Biochemist: A loop phenylalanine stands out at this site on the target, a MoaD/ThiS family protein from a Thorarchaeota archaeon. We start with these sequences.

Target: MTRRGVQLRIRLKTFGTVRRAIGEPMVSFDVDSTATVRDVIGTAIERYGSDLEDILLNKDGSISGNLIVMLNGHDTDLLRGLDTPVQRNDEIAVLPHVQGGGR

Starting minibinder: PSPPERAVADYPDDEVIFMARLLFGPVGPEDPERWFERGRRRFPHISPLYLRALAERAVRLLREREAAQ

Structure prediction before any mutation:
């Protein structure tokens, strides 16, 4: 790419195993103004490699069930999921959890 | 301790506080049972042991910080 349009700065907060894979509690990404949460996650995977990918994604490319993805404190499952658009200075948090045991 | 309780115990204090604010909402230190019930309603698929351990530890940490003011 020889030229870029307006970019948004997005922060990604990390916890637990995600923090270990990235090595920092918070990292920033510059993304296109039309980017979604999915695009930010994809950019993070490109930067940090397959160790992060294996933590974040199932084999089929969907987000792991052991994670909650939040945008500005709101669970993206209650928005448009990973297709939720991001805006300047948005903060994405990827939280690990433990699923409830079956009976 | 159970695996969910062990997971919570292994987080650094600052992670516990940030995670609790995200999971339980933007409220000050309160009764951890109220935080736990809110988390259970928001996230019925998350282990109750995990949510309770997180809520209890987070409220304790926040109360300690408030008392130091």

Structural biologist: That is the target's Phe15, which meets the binder's second helix. Every complex we discuss is modelled, and every binding outcome is a prediction rather than a measurement.

Biochemist: What does the first step, Glu15Trp with Ile46His in the binder, do?

Structural biologist: Glu15 lies against the target's Phe15, forms a salt bridge with its Arg19 and hydrogen-bonds to its Gly16 backbone. Ile46, in a binder loop, touches the target's Ile68 and His97. The pair is predicted to be strongly deleterious, with no reliable pose. Replacing the acid with a bulky ring could explain it, as could the more polar loop residue.

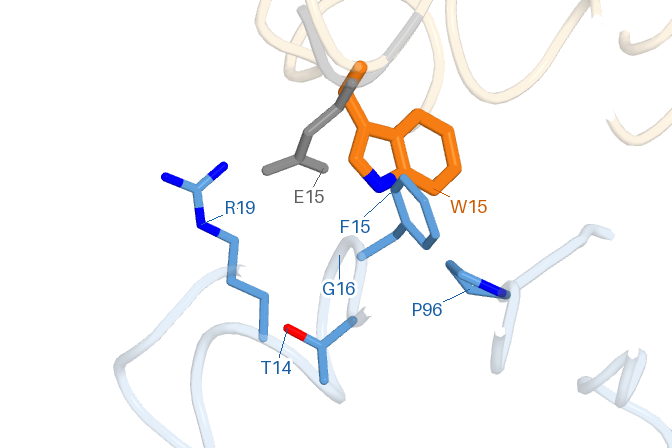
Glu15Trp overlaid on the earlier pose near the target's Phe15, Gly16 and Arg19, with the old side chain gray, the new one orange and target residues blue. Dashes in these pictures mark polar contacts in a single prediction; the text follows the consensus of the predictions, so the two can differ.

Biochemist: And Glu15Gly with Ile46Met?

Structural biologist: The same contacts are at stake. This is a large predicted loss, and the binder cannot be placed with confidence. Glycine offers the target's Arg19 no charge and tends to loosen helices, though methionine may contribute.

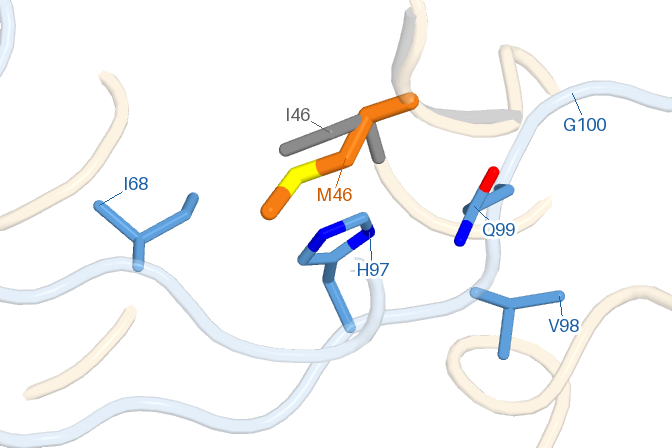
Ile46Met overlaid on the earlier pose near the target's Ile68 and His97.

Biochemist: What about Ala7Asn with Glu15Asp?

Structural biologist: Ala7, in the first helix, grazes the target's Val98, while Glu15 pairs with its Arg19. The variant is far less likely to bind, by the model, and its position is uncertain. Aspartate keeps the charge with less reach, but its effect cannot be separated from the asparagine's.

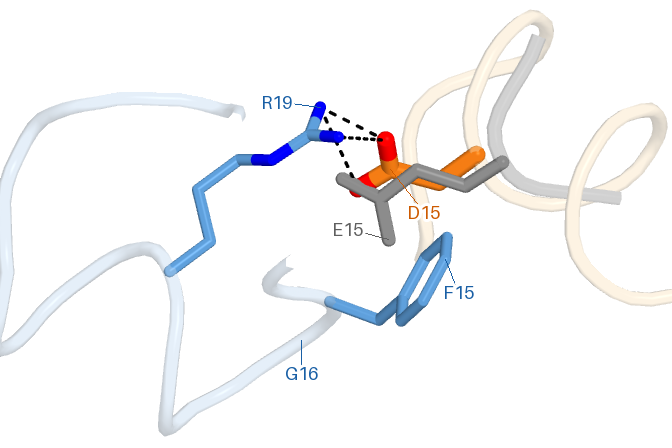
Glu15Asp beside the target's Phe15, Gly16 and Arg19.

Biochemist: Leu22Gln with Ile46Met?

Structural biologist: Leu22, in the second helix, rests on the target's Phe15, Met70 and Leu95, and Ile46 on its Ile68 and His97. The step is predicted to be damaging. Gln22 loses Met70, Met46 loses Ile68, and the binder's Met19 comes off the target's Leu95. A polar amide probably suits that greasy patch poorly.

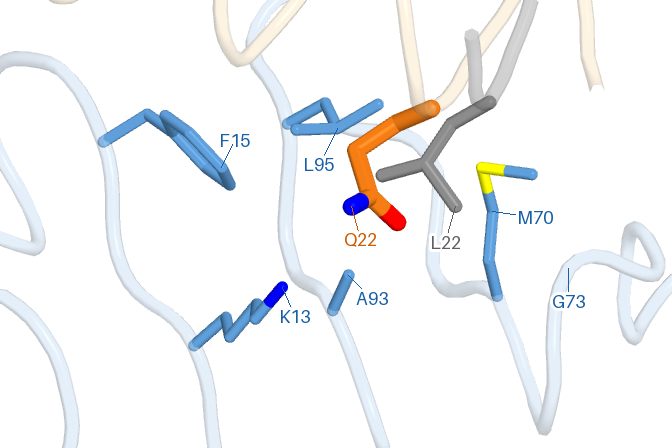
Leu22Gln among the target's Phe15, Met70 and Leu95.

Biochemist: How do Ala7Glu and Phe43His fare?

Structural biologist: Ala7 only brushes the target's Val98, while Phe43, in the loop, covers its Ile68 and Met70. The predicted loss is large, leaving no dependable pose. Histidine may cover those hydrophobic residues less well, or the added charge may be unwelcome.

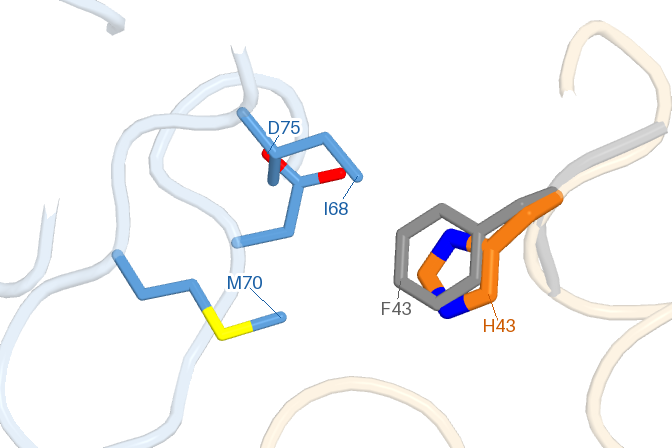
Phe43His overlaid on the earlier pose near the target's Ile68 and Met70.

Biochemist: Suppose we take Glu15Lys with His45Phe.

Structural biologist: Glu15 pairs with the target's Arg19, and His45 makes a backbone hydrogen bond with its Gly100. Together the changes are predicted to be very damaging. The binder docks differently, with Lys15 bridging to the target's Asp75 and Asp77, and Phe45 against its Lys13, Phe15 and Ala93. Repulsion from Arg19 may disfavor the original arrangement.

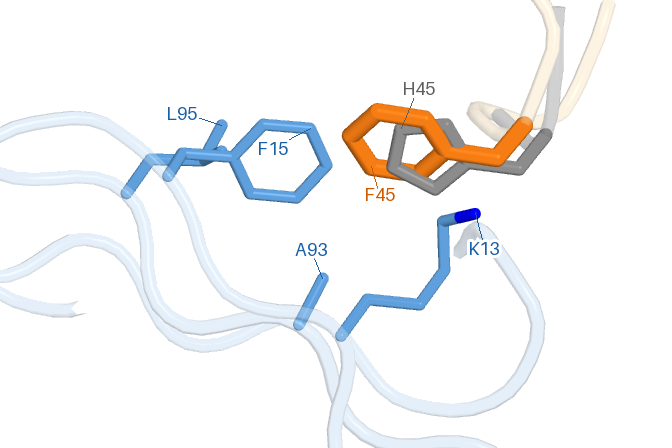
His45Phe near the target's Lys13, Phe15 and Ala93, with the old binder overlaid on the new pose.

Biochemist: Leu23Phe with Tyr50Glu?

Structural biologist: Leu23 touches the target's Leu95. Tyr50, in the fourth helix, lies against the target's His97 and Val98 and hydrogen-bonds to its Pro96 backbone. Binding becomes much less likely, by the model, and no convincing pose emerges. Glutamate lacks tyrosine's ring, and phenylalanine may crowd Leu95.

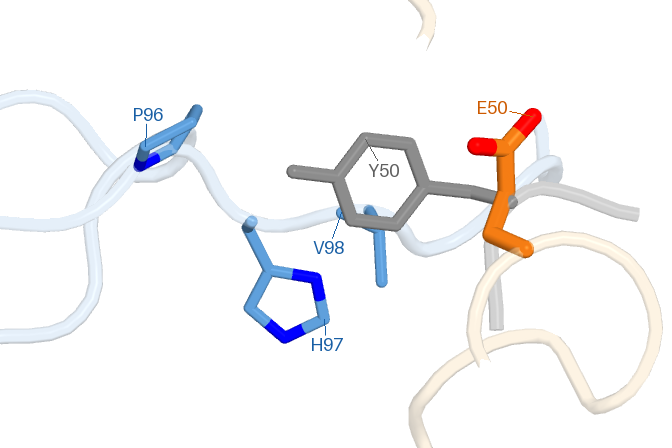
Tyr50Glu beside the target's Pro96, His97 and Val98.

Biochemist: What happens with Met19Leu and Leu23Ile?

Structural biologist: The binder's Met19 nestles against the target's Phe15, Leu95 and Pro96, and Leu23 shares Leu95. The combination is predicted to be strongly deleterious, with placement unresolved. Both positions stay hydrophobic, so side-chain shape probably matters here.

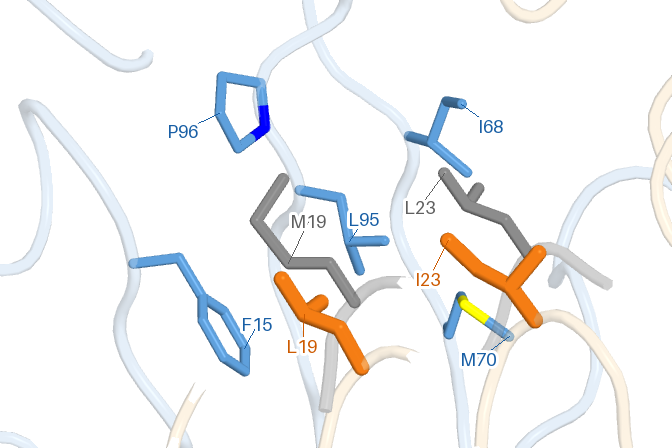
Met19Leu and Leu23Ile near the target's Phe15, Leu95 and Pro96.

Biochemist: And Phe43Leu with Ile46Met?

Structural biologist: Both original residues touch the target's Ile68, with Phe43 also reaching Met70 and Ile46 reaching His97. This gives a large predicted loss and no trustworthy pose. Giving up a ring and a β-branched side chain together may unsettle the loop.

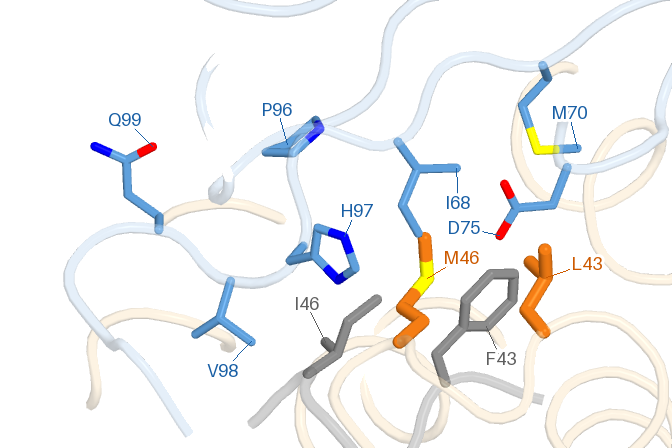
Phe43Leu and Ile46Met near the target's Ile68, Met70 and His97.

Biochemist: Leu22Ser with Tyr50Phe?

Structural biologist: Leu22 covers the target's hydrophobic patch, and Tyr50 bonds to its Pro96 backbone. The variant is far less likely to bind, by the model, which cannot settle on a pose. Serine is probably too small and polar for the patch, and phenylalanine has no hydroxyl to donate.

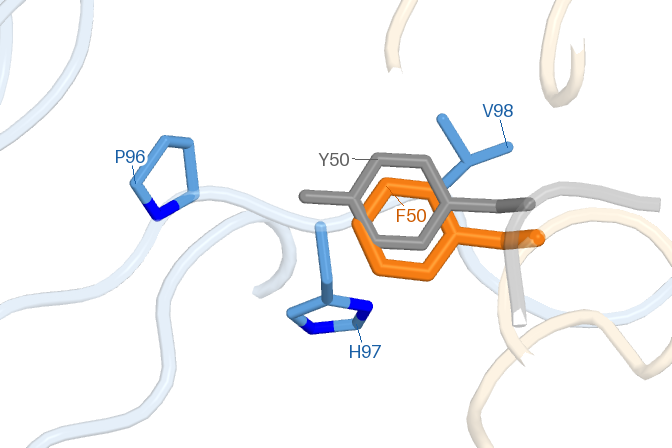
Tyr50Phe beside the target's Pro96, His97 and Val98.

Biochemist: What about Pro3Glu with Phe18Glu?

Structural biologist: Pro3, in the first helix, has no lasting target contact, and Phe18, in the second, leans on the target's Phe15. The step is predicted to be beneficial, so both changes enter the working design. Glu18 still touches Phe15 and adds a salt bridge to the target's Arg19, although the binder's Phe43 loses Ile68. The bridge is the likelier reason, since Glu3 makes no steady contact, but neither change appears alone.

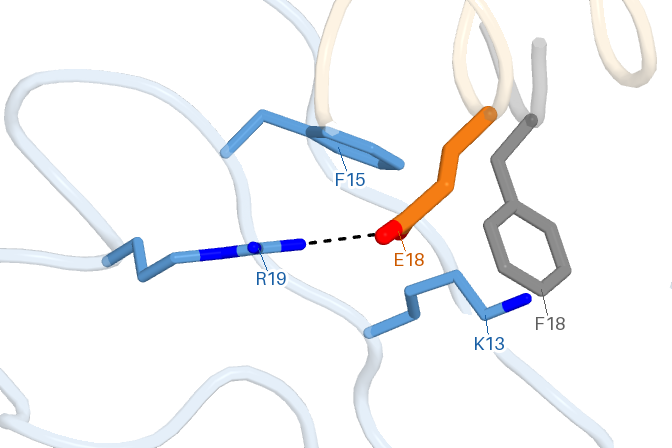
Phe18Glu beside the target's Lys13, Phe15 and Arg19.

Biochemist: From there, Glu15Arg with Pro44Met?

Structural biologist: Glu15 still pairs with the target's Arg19, and Pro44, in the loop, skims its Gly100 and Arg103. The predicted loss is large, with no credible pose. Arginine facing arginine should repel, and removing proline may loosen the loop.

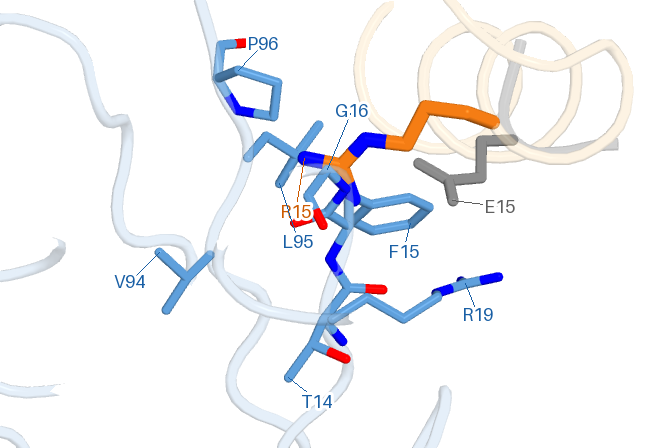
Glu15Arg overlaid on the earlier pose near the target's Phe15, Gly16 and Arg19.

Biochemist: And Glu15Arg with Leu23Ile?

Structural biologist: That involves the same salt bridge, plus Leu23's contact with the target's Leu95. It too is predicted to be highly damaging, and placement is again uncertain. The shared charge reversal is suspect, though isoleucine also appears in an earlier predicted loss.

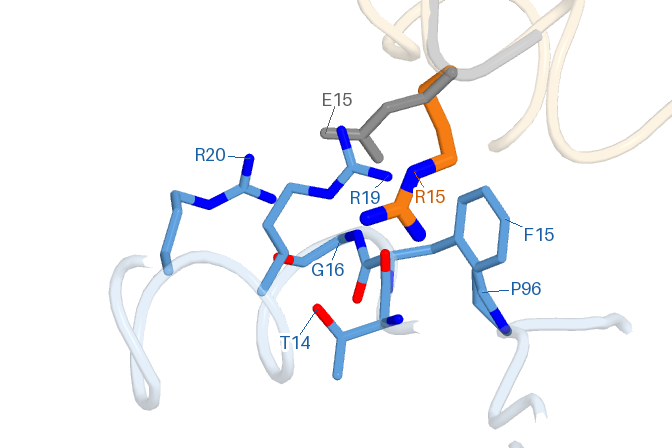
Glu15Arg overlaid on the earlier pose near the target's Phe15, Arg19 and Arg20.

Biochemist: Met19Ala with Leu49Glu?

Structural biologist: Met19 sits against the target's Phe15, Leu95 and Pro96, while Leu49, in the fourth helix, has no steady target contact. The step is predicted to be deleterious. Ala19 retains only Phe15, and Glu49 finds no partner. The binder shifts, its Ala7 meeting the target's His97 and its Tyr11 meeting Phe15 and Pro96, while His45 and Ser47 lose their backbone bonds to the target's Gly100 and Val98. Alanine may leave a gap that prompts the shift.

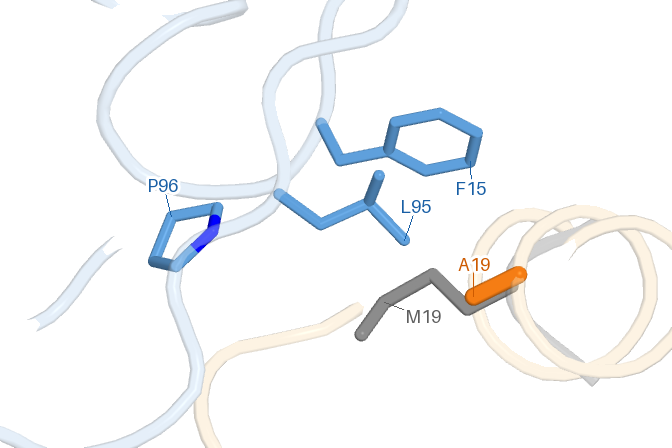
Met19Ala near the target's Phe15, Leu95 and Pro96.

Biochemist: Glu15Leu with Glu18Leu?

Structural biologist: Both glutamates touch the target's Phe15 and pair with its Arg19. Binding is much less likely, by the model, and no pose is convincing. Leucines could pack against the ring but cannot replace the salt bridges, which probably explains it.

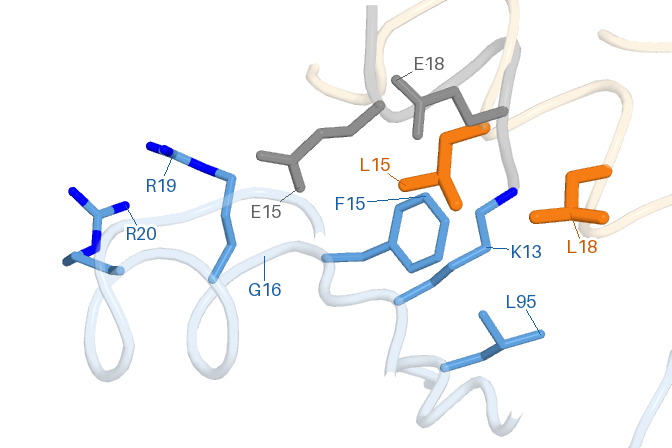
Glu15Leu and Glu18Leu near the target's Lys13, Phe15 and Arg19.

Biochemist: What about Glu15Asp with Ile46Val?

Structural biologist: Glu15 contacts the target's Phe15, Gly16 and Arg19, and Ile46 its Ile68 and His97. This is predicted to be advantageous, and both changes join the working design. Asp15 keeps Phe15 and the Arg19 bridge but loses the Gly16 bond, while Val46 keeps only His97. Glu18 switches from Arg19 to the target's Lys13, despite nearing its like-charged Glu91. The binder's Tyr11 and Arg42 lose contact with the target's Pro96 and Gly73, respectively.

Giving each acid its own basic partner may outweigh those losses. Aspartate fares badly earlier, with Asn7 and without Glu18, so its value may depend on context.

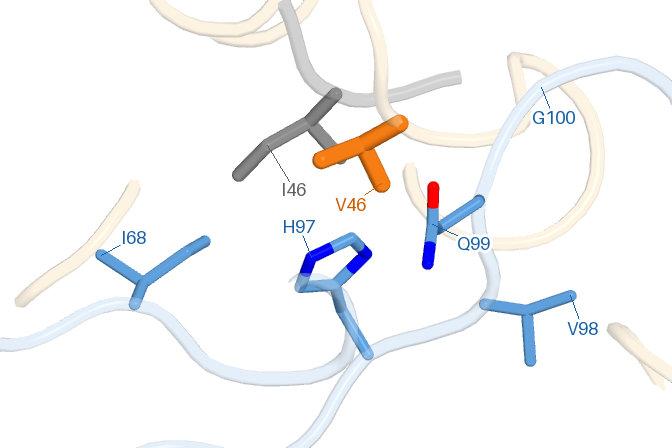
Ile46Val near the target's Ile68 and His97.

Biochemist: His45Gly with Tyr50Phe?

Structural biologist: His45 bonds backbone to backbone with the target's Gly100, and Tyr50 bonds to its Pro96. The result is a predicted loss. Gly45 keeps its bond, whereas Phe50 keeps the packing on His97 and Val98 but loses the bond to Pro96. The binder's Tyr11 takes up that backbone and touches Phe15, and Phe43 meets the target's Asp75. The missing hydroxyl or a floppier loop could be responsible.

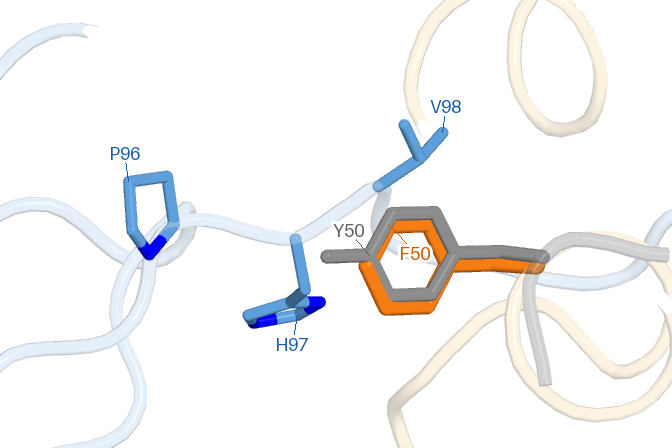
Tyr50Phe beside the target's Pro96, His97 and Val98.

Biochemist: And Pro12Thr with Tyr50Phe?

Structural biologist: Pro12, in a loop, has no persistent target contact, and Tyr50 holds the target's Pro96 backbone. The pair is predicted to be damaging. Thr12 stays clear of the target, Phe50 again loses the bond, Tyr11 again reaches Phe15 and Pro96, and Val46 gains the target's Ile68. The recurrence suggests that Tyr50's hydroxyl matters, although that change is never made alone.

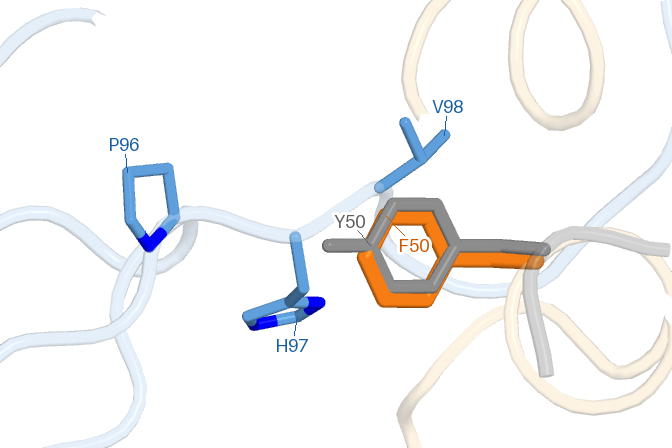
Tyr50Phe near the target's Pro96, His97 and Val98.

Biochemist: Which design comes out best overall?

Structural biologist: The one carrying Pro3Glu, Glu15Asp, Phe18Glu and Ile46Val. It is far more likely to bind than the start, by the model, and its predicted interface is confident.

Final design: PSEPERAVADYPDDDVIEMARLLFGPVGPEDPERWFERGRRRFPHVSPLYLRALAERAVRLLREREAAQ

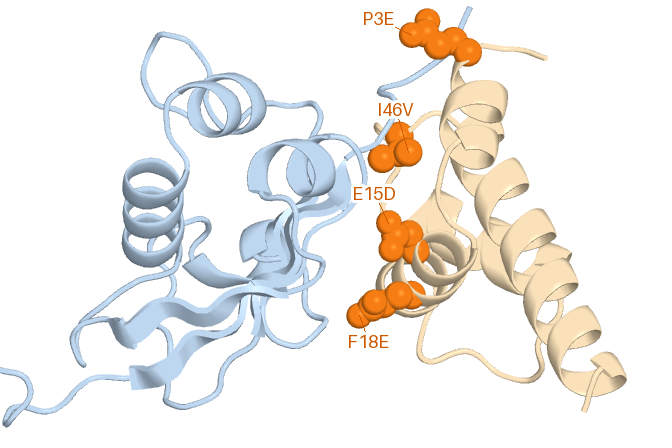
The final complex, with the target pale blue, the binder pale orange and side chains that differ from the start as orange spheres.

Biochemist: So what does this target want from a binder?

Structural biologist: The predictions favor acids at binder positions 15 and 18, flanking the target's Phe15 and pairing with its Arg19 and Lys13. They favor Met19, Leu22 and Leu23 over the hydrophobic patch formed by the target's Phe15, Met70 and Leu95. In the binder's loop, they favor phenylalanine at 43 against the target's Ile68, a β-branched residue at 46 against its His97, and backbone bonds from 45 and 47 to its Gly100 and Val98. Position 50 appears to need tyrosine, with both ring and hydroxyl.

Because the changes come in pairs, individual blame remains an inference. Still, the predictions argue against basic or uncharged residues at binder position 15, polar ones at 22, methionine or histidine at 46, and even modest reshaping at 19 and 23.